# An antibody Fv against a Ner DNA-binding domain

A proline ends a short glycine-valine-proline loop between two helices, offering a rigid, nonpolar ring for a binder to cover. It belongs to the target, a Ner winged helix-turn-helix DNA-binding domain-containing protein from Methylobrevis pamukkalensis. None of these binders has been made or assayed; all structures and binding effects are computed.

Target: MVDMQTKTLTPQIPEKPAERRAWIKFQLELRGTTFTGLAAELGVTLQAVSNTAFGRPNNRVEARLAQEIGVPQAALFSEHFDSNGQRIRALSARRRHVTPSTPTHNVEFPEAC

Starting Fv: VH: EVQLVESGGGLVQPKGSLKLSCAASGFTLSNFGMNWVRQAPGKGLEWVARIWNKLFNYVTYYADSVKDRFTISRDDSQSMLYLQMNNLKTEDTAMYYCVRYGSGYWGQGTSVTVSS VL: DIQMTQSPASLSASVGETVTITCRASGNINDKLAWFQQKQGKSPQLLVYNADILQDGVPSRFSGSGSGTQYSLKINSLQPEDFGSYYCQHQDDQSSTFGGGTKLEIK

In silico complex, binder last:
Amino acid sequence: MVDMQTKTLTPQIPEKPAERRAWIKFQLELRGTTFTGLAAELGVTLQAVSNTAFGRPNNRVEARLAQEIGVPQAALFSEHFDSNGQRIRALSARRRHVTPSTPTHNVEFPEAC
Amino acid sequence: EVQLVESGGGLVQPKGSLKLSCAASGFTLSNFGMNWVRQAPGKGLEWVARIWNKLFNYVTYYADSVKDRFTISRDDSQSMLYLQMNNLKTEDTAMYYCVRYGSGYWGQGTSVTVSS
Amino acid sequence: DIQMTQSPASLSASVGETVTITCRASGNINDKLAWFQQKQGKSPQLLVYNADILQDGVPSRFSGSGSGTQYSLKINSLQPEDFGSYYCQHQDDQSSTFGGGTKLEIK
Repeated sequence: MVDMQTKTLTPQIPEKPAERRAWIKFQLELRGTTFTGLAAELGVTLQAVSNTAFGRPNNRVEARLAQEIGVPQAALFSEHFDSNGQRIRALSARRRHVTPSTPTHNVEFPEAC
Repeated sequence: EVQLVESGGGLVQPKGSLKLSCAASGFTLSNFGMNWVRQAPGKGLEWVARIWNKLFNYVTYYADSVKDRFTISRDDSQSMLYLQMNNLKTEDTAMYYCVRYGSGYWGQGTSVTVSS
Repeated sequence: DIQMTQSPASLSASVGETVTITCRASGNINDKLAWFQQKQGKSPQLLVYNADILQDGVPSRFSGSGSGTQYSLKINSLQPEDFGSYYCQHQDDQSSTFGGGTKLEIK
């Protein structure tokens, strides 16, 4: 029985960074492309694409990865967006400055641009 | 090469039913969400419905104008997308396009005319 | 639902000119905006997605810009093949909305 009916379920994209990057690589391979190919088309380094797939914020690379795989960008990189679909401002600058030991802060990566 | 070919359009009376088909080739349909988009004669584009793929458990969404009358479905094993249209109205008269999510690939369209 | 207001509805221009078409969203759409070209009697073709990313194979004379609620498509050095209709589209996970369209005609 093929499930063709409407459903309200969560997406089945790996959430852990390393697993998600591996999953993204696999999805690109199924579609005949690679991180190297996308890097060339976007005019960025291979490392920029690989780091973005791992979770480093980069709006343009994220959008291209999402477009190629055929999923919403906010579903692929949900940690970069809030519940309203708004992009979360990055906090990685705090991580590069020796950060105070403040409990309960959300940790965010800077937008790579 | 990616191709999307719609079929099943025609002339139908108001309150009638029609089922559109879209045959996909050149890509693996199961990797993508799919849409129907329509264009009334001389008018702009209007999104009609979306069905997500297995990754999103085949969740469907509809424009308010067609909700409860139209049903989008897919058969990934046959690489087919469908639109079942019930209780048709004259305002449903349009060219209907099959569109892969991401909006980069469109079929040529199939014409539906709802006329009394 | 987000409404898309596209302007102008009609635009006349000559080959070699530069034109700009705009879309305004009724709320912040976070760069989730695409631009399409539709030539007479043909299916729409994607030009730009995510506000400013050019689709593969689209000439570089096309460019998208904007953020928040205001977006633009710019066509530099118009060519004869650029005349037709243009649409913006907002799309999220659950729905999609097109602008009303812009008909670009030869002056």

Numbering is sequential along each chain. Binder residues are marked VH or VL, and unmarked residues are the target's. Each variant is built on and compared with the reference, the best design so far.

At the start, VH W52, VH F56, VH Y101 and VL D93 surround P72. VH CDR-H1 meets R31 and G70, while VL CDR-L2 and the adjoining framework face the helix bearing R60, R64 and Q67.

## The proline loop and the neighboring helix

Together, VH F32->V, VH V59->T and VL D93->F are expected to weaken the complex greatly. The original residues lie against G70, K7 and P72, respectively. The variant cannot be placed reliably, so its contacts are unknown and no single substitution can be blamed.

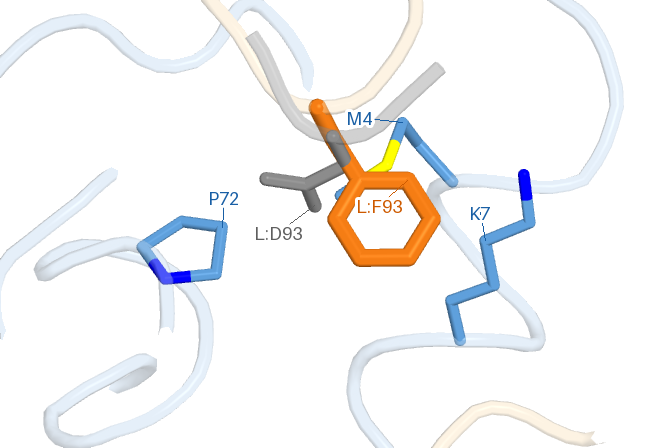
VL D93->F with target M4, K7 and P72; close-ups show the old side chain in gray, the new in orange and target residues in blue. Throughout, dashed lines are the polar contacts of just the one model drawn; the text follows the consensus of the predictions, so the two can differ.

Swap in VL Y49->V and predicted binding stays about level, leaving the reference in place. The tyrosine rests on R64 and Q67, whereas valine makes no lasting contact. The pose shifts, losing the VL D52 salt bridge to R60 and the VH V59 contact with K7. New hydrogen bonds, from VL Q55 to Q67 and VL Q94 to the K7 backbone, may compensate.

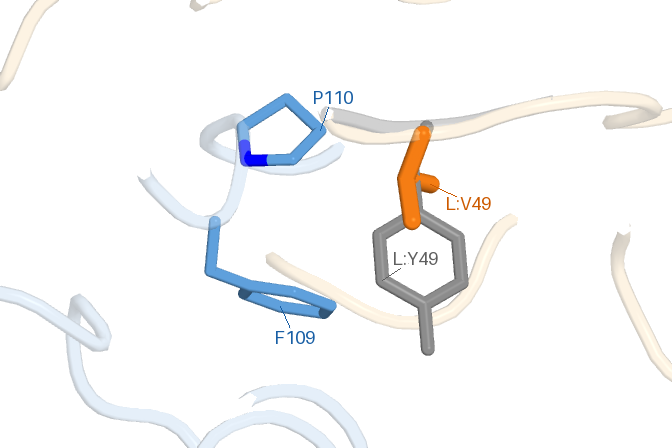
VL Y49->V with target F109 and P110, the old binder laid onto the new pose.

Given VH F32->Y, VH F56->L and VL D31->Y, the variant is expected to fall far short of the reference. VL D31 only grazes N59, but VH F56 spans P11, V71, P72 and A75. A smaller leucine might underfill that nonpolar patch, though no dependable pose emerges to confirm this.

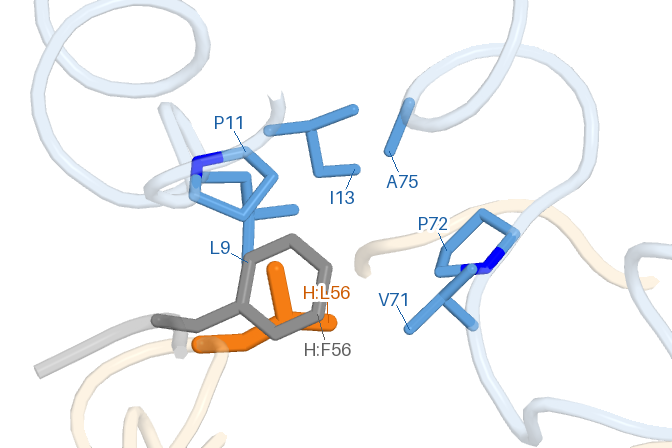
VH F56->L with target L9, P11, I13, V71, P72 and A75.

For VH W52->Y with VL K32->A, the prediction is unfavorable. The pair shrinks a ring lying on P72 and removes the lysine that hydrogen-bonds to the G85 backbone. The variant's placement is uncertain, and the two effects cannot be separated.

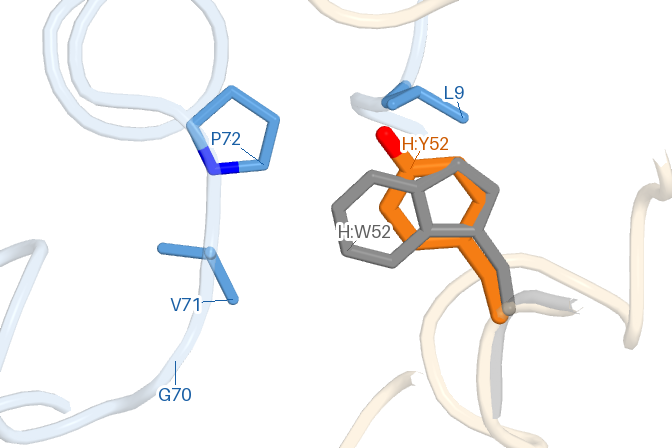
VH W52->Y with target L9, G70, V71 and P72.

## CDR-H3 and the rings around P72

The predicted effect of VH G104->S on affinity is beneficial, and this variant becomes the reference. Glycine has no regular contact with the target, and serine merely brushes Q67, too little to explain the gain. The pose shifts, perhaps because serine restricts the loop's flexibility. VH W52 and VL D93 now reach L9 as well as P72.

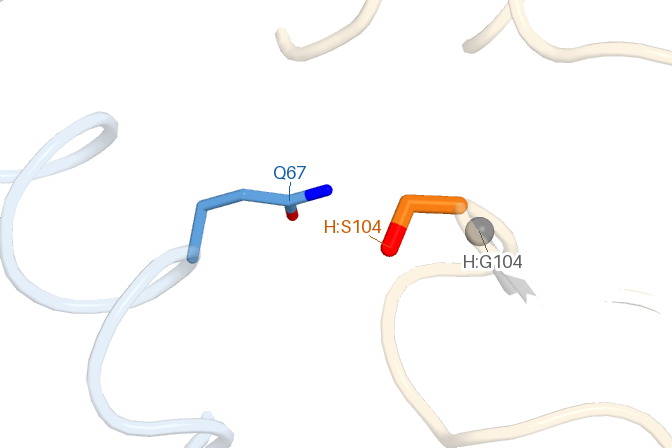
VH G104->S with target Q67.

VH W52->S with VL D93->I is expected to weaken the complex severely. Both original residues cover L9 and P72, and the variant finds no convincing pose. Serine offers almost none of tryptophan's nonpolar surface, a plausible cost, although isoleucine may also contribute.

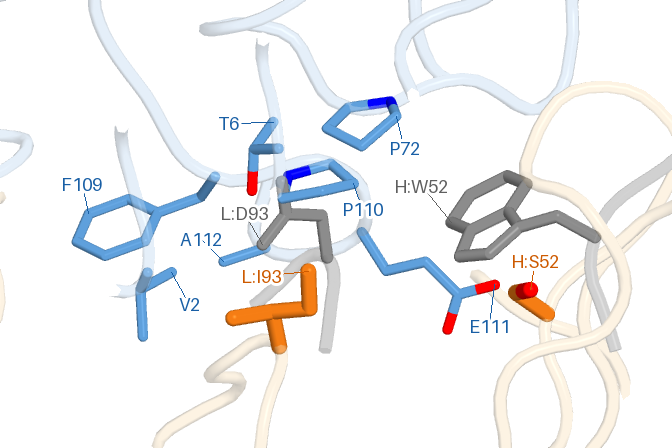
VL D93->I and VH W52->S with target residues including T6, P72, F109 and P110.

Introduce VH F32->S and VH S104->F, and the Fv is predicted to be a much weaker binder. One substitution strips a ring from R31 and G70; the other puts a bulky ring where serine skims Q67. A gap or crowding could be responsible, but the modelled complex is too uncertain to tell.

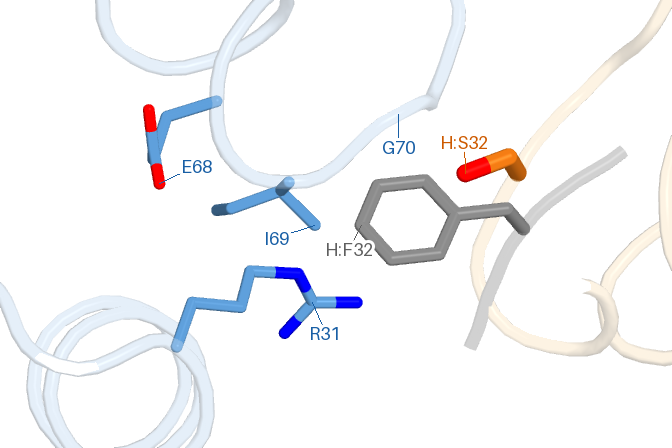
VH F32->S with target R31, E68, I69 and G70.

With VH Y101->V and VH G102->Q, expected binding drops far below the reference. The tyrosine lies along G70, V71 and P72, and the glycine backbone hydrogen-bonds to Q67. No trustworthy pose remains. Valine probably covers less of the loop, and glutamine may obstruct the close approach that glycine allows.

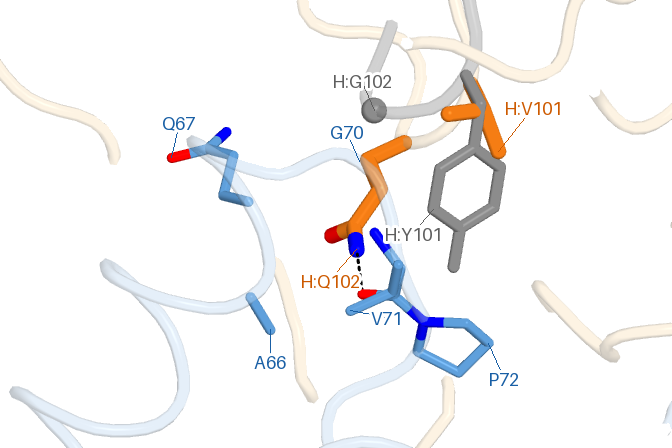
VH Y101->V and VH G102->Q with target A66, Q67, G70, V71 and P72.

For VH W52->M with VH Y101->W, the forecast is strongly unfavorable. The pair replaces one ring on P72 with a flexible chain and enlarges another, and the binding geometry is left unresolved. Both newcomers are hydrophobic, which suggests that this surface needs a particular shape as well.

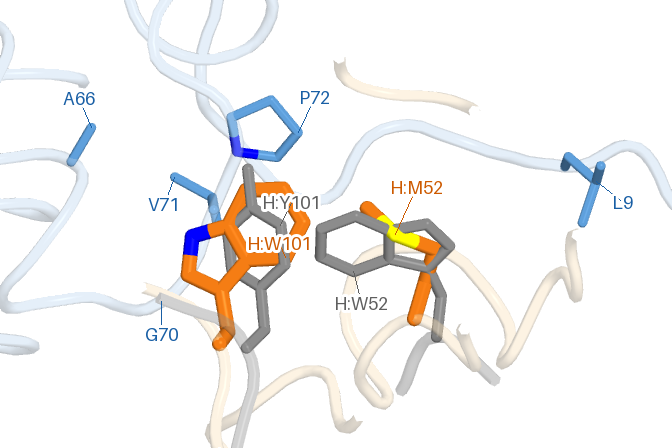
VH W52->M and VH Y101->W with target L9, A66, G70, V71 and P72.

## R31 and the edges of the site

The expected effect of VH F32->Y, VH V59->Q and VL D93->E on affinity is beneficial, and all three carry forward. Tyrosine keeps the packing on R31 and G70 and adds a hydrogen bond to R31. Glutamine lightly touches L9, where valine had no stable contact, and glutamate stays against L9 and P72. VH Y61 loses its hydrogen bond to the K7 backbone. The bond to R31 may help, but it is not isolated, and the same tyrosine appears in an earlier, much poorer combination.

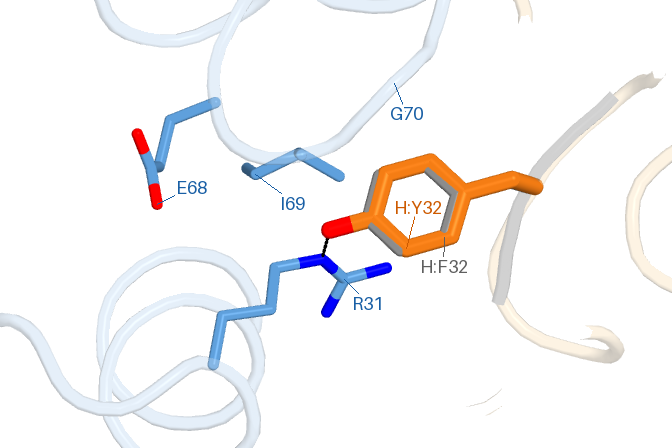
VH F32->Y with target R31, E68, I69 and G70.

VH N31->M with VL Y49->F is expected to strengthen the complex, and the pair joins the reference. Methionine retains the packing and backbone hydrogen bond with R31 and extends to L30, a natural partner for a nonpolar chain. Phenylalanine rests on R64 and Q67, where tyrosine had come to touch Q67 alone. The VL D52 salt bridge to R60 returns, and VL N28 gains a hydrogen bond to Q86. Either substitution, or both, could supply the gain.

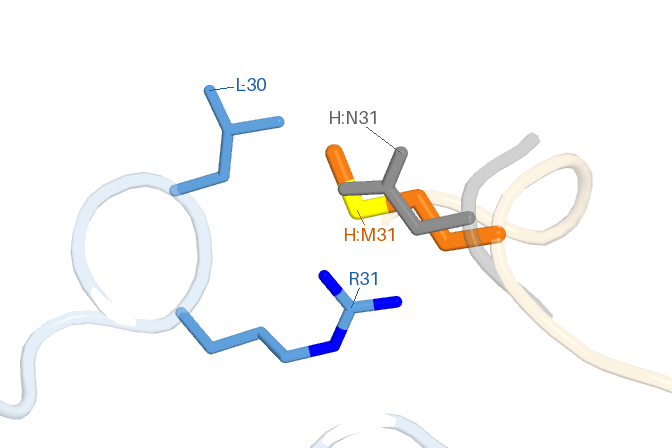
VH N31->M with target L30 and R31.

## CDR-H2 and the VL face

Swap in VH L55->Y, VH F56->Y and VL D52->G, and predicted binding is far weaker. VH L55 nestles against Q12, I13 and W23, with a backbone-to-backbone hydrogen bond to Q12, while VH F56 fills the patch formed by L9, P11, V71, P72 and A75. Extra bulk and hydroxyl groups may fit poorly there, and glycine cannot form the salt bridge to R60. Without a credible pose, these remain possibilities.

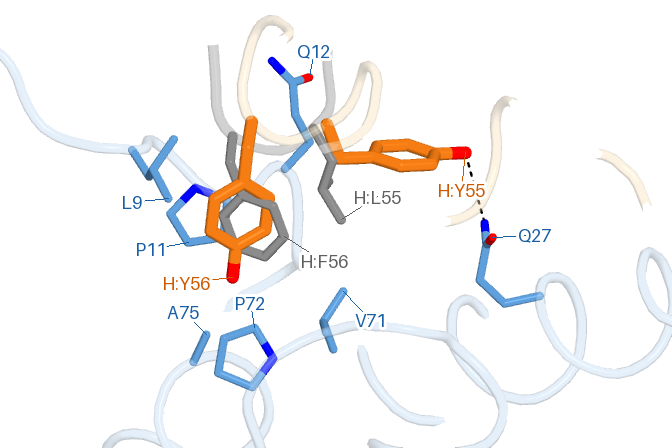
VH L55->Y and VH F56->Y with target L9, P11, Q12, V71, P72 and A75.

Given VL F49->S, the variant is expected to trail the reference by a wide margin. Serine gives up the packing on R64 and scarcely reaches Q67. The VH G102 hydrogen bond to Q67 and the VL D52 salt bridge both disappear, although VL Q55 bonds to Q67. Nonpolar bulk here seems to support neighboring contacts. Valine's neutral result, in an earlier reference and with a shifted pose, suggests that a ring is not always essential.

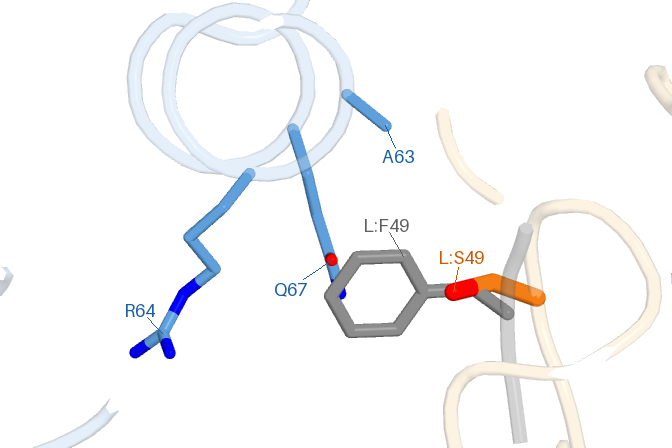
VL F49->S with target A63, R64 and Q67.

For VH Y32->R with VH L55->I, the prediction is unfavorable. Arginine packs against R31 and bonds to the E68 backbone, but loses the hydrogen bond to R31 and the G70 contact, and brings like charges together. Isoleucine keeps the backbone bond to Q12 and the contacts with I13 and W23, trading packing on Q12 for V71. Charge repulsion is a likely cost, though it is not tested alone.

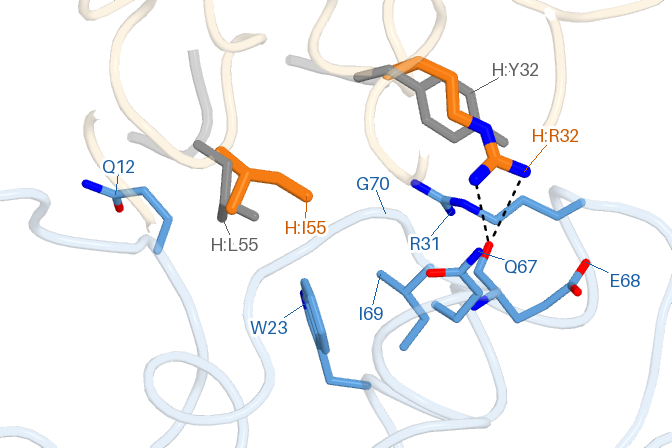
VH Y32->R and VH L55->I with target Q12, W23, R31, E68 and G70.

On the present reference, the predicted effect of VH W52->Y with VL K32->A is beneficial, and both are kept. Tyrosine covers L9 and P72 as tryptophan does. Neither lysine nor alanine holds a contact, so removing the lysine no longer costs a bond to G85, which may explain why the pair fares differently than before. VL I53 gains packing on L42 and R64, and VL E93 bonds to the A75 backbone, while VL N30 leaves Q86.

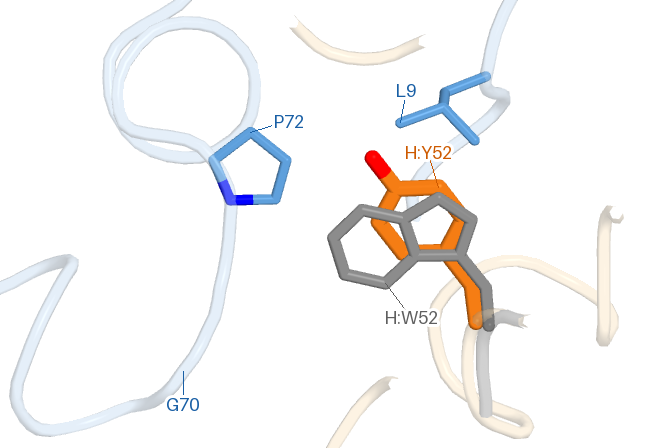
VH W52->Y with target L9, G70 and P72.

## What the target asks of a binder

That last variant is the best overall, with a confidently modelled interface and far better predicted binding than the start. It carries VH N31->M, VH F32->Y, VH W52->Y, VH V59->Q, VH G104->S, VL K32->A, VL Y49->F and VL D93->E.

Final Fv: VH: EVQLVESGGGLVQPKGSLKLSCAASGFTLSMYGMNWVRQAPGKGLEWVARIYNKLFNYQTYYADSVKDRFTISRDDSQSMLYLQMNNLKTEDTAMYYCVRYGSSYWGQGTSVTVSS VL: DIQMTQSPASLSASVGETVTITCRASGNINDALAWFQQKQGKSPQLLVFNADILQDGVPSRFSGSGSGTQYSLKINSLQPEDFGSYYCQHQDEQSSTFGGGTKLEIK

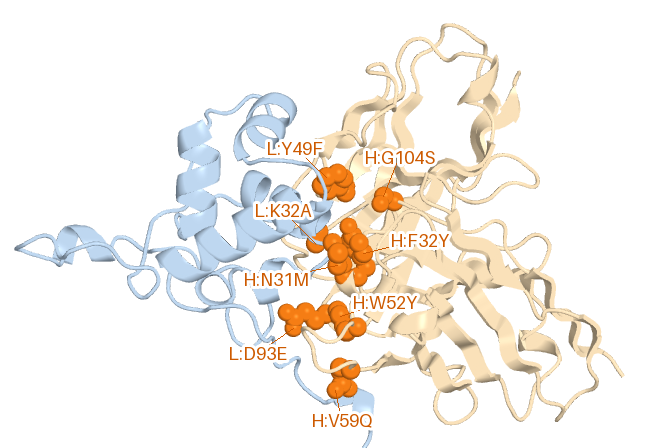
The whole final complex, with the target pale blue, the binder pale orange and side chains that differ from the start as orange spheres.

The predictions favor aromatic cover around P72 and its nonpolar neighbors, from VH Y52, VH F56 and VH Y101, with VH L55 against I13 and W23. At R31, they favor uncharged partners that both pack and hydrogen-bond, VH M31 and VH Y32. Along the Q67 helix, they favor small residues at VH 102 and VH 104, phenylalanine at VL 49, and an acid at VL 52 opposite R60. VL E93 adds packing on L9 and P72 and a hydrogen bond to the A75 backbone.

They disfavor serine at VL 49 and, on evidence from combined substitutions, a positive charge beside R31, small or non-aromatic replacements for the central rings, and added bulk in CDR-H3. A substitution's predicted value can also change with the rest of the interface.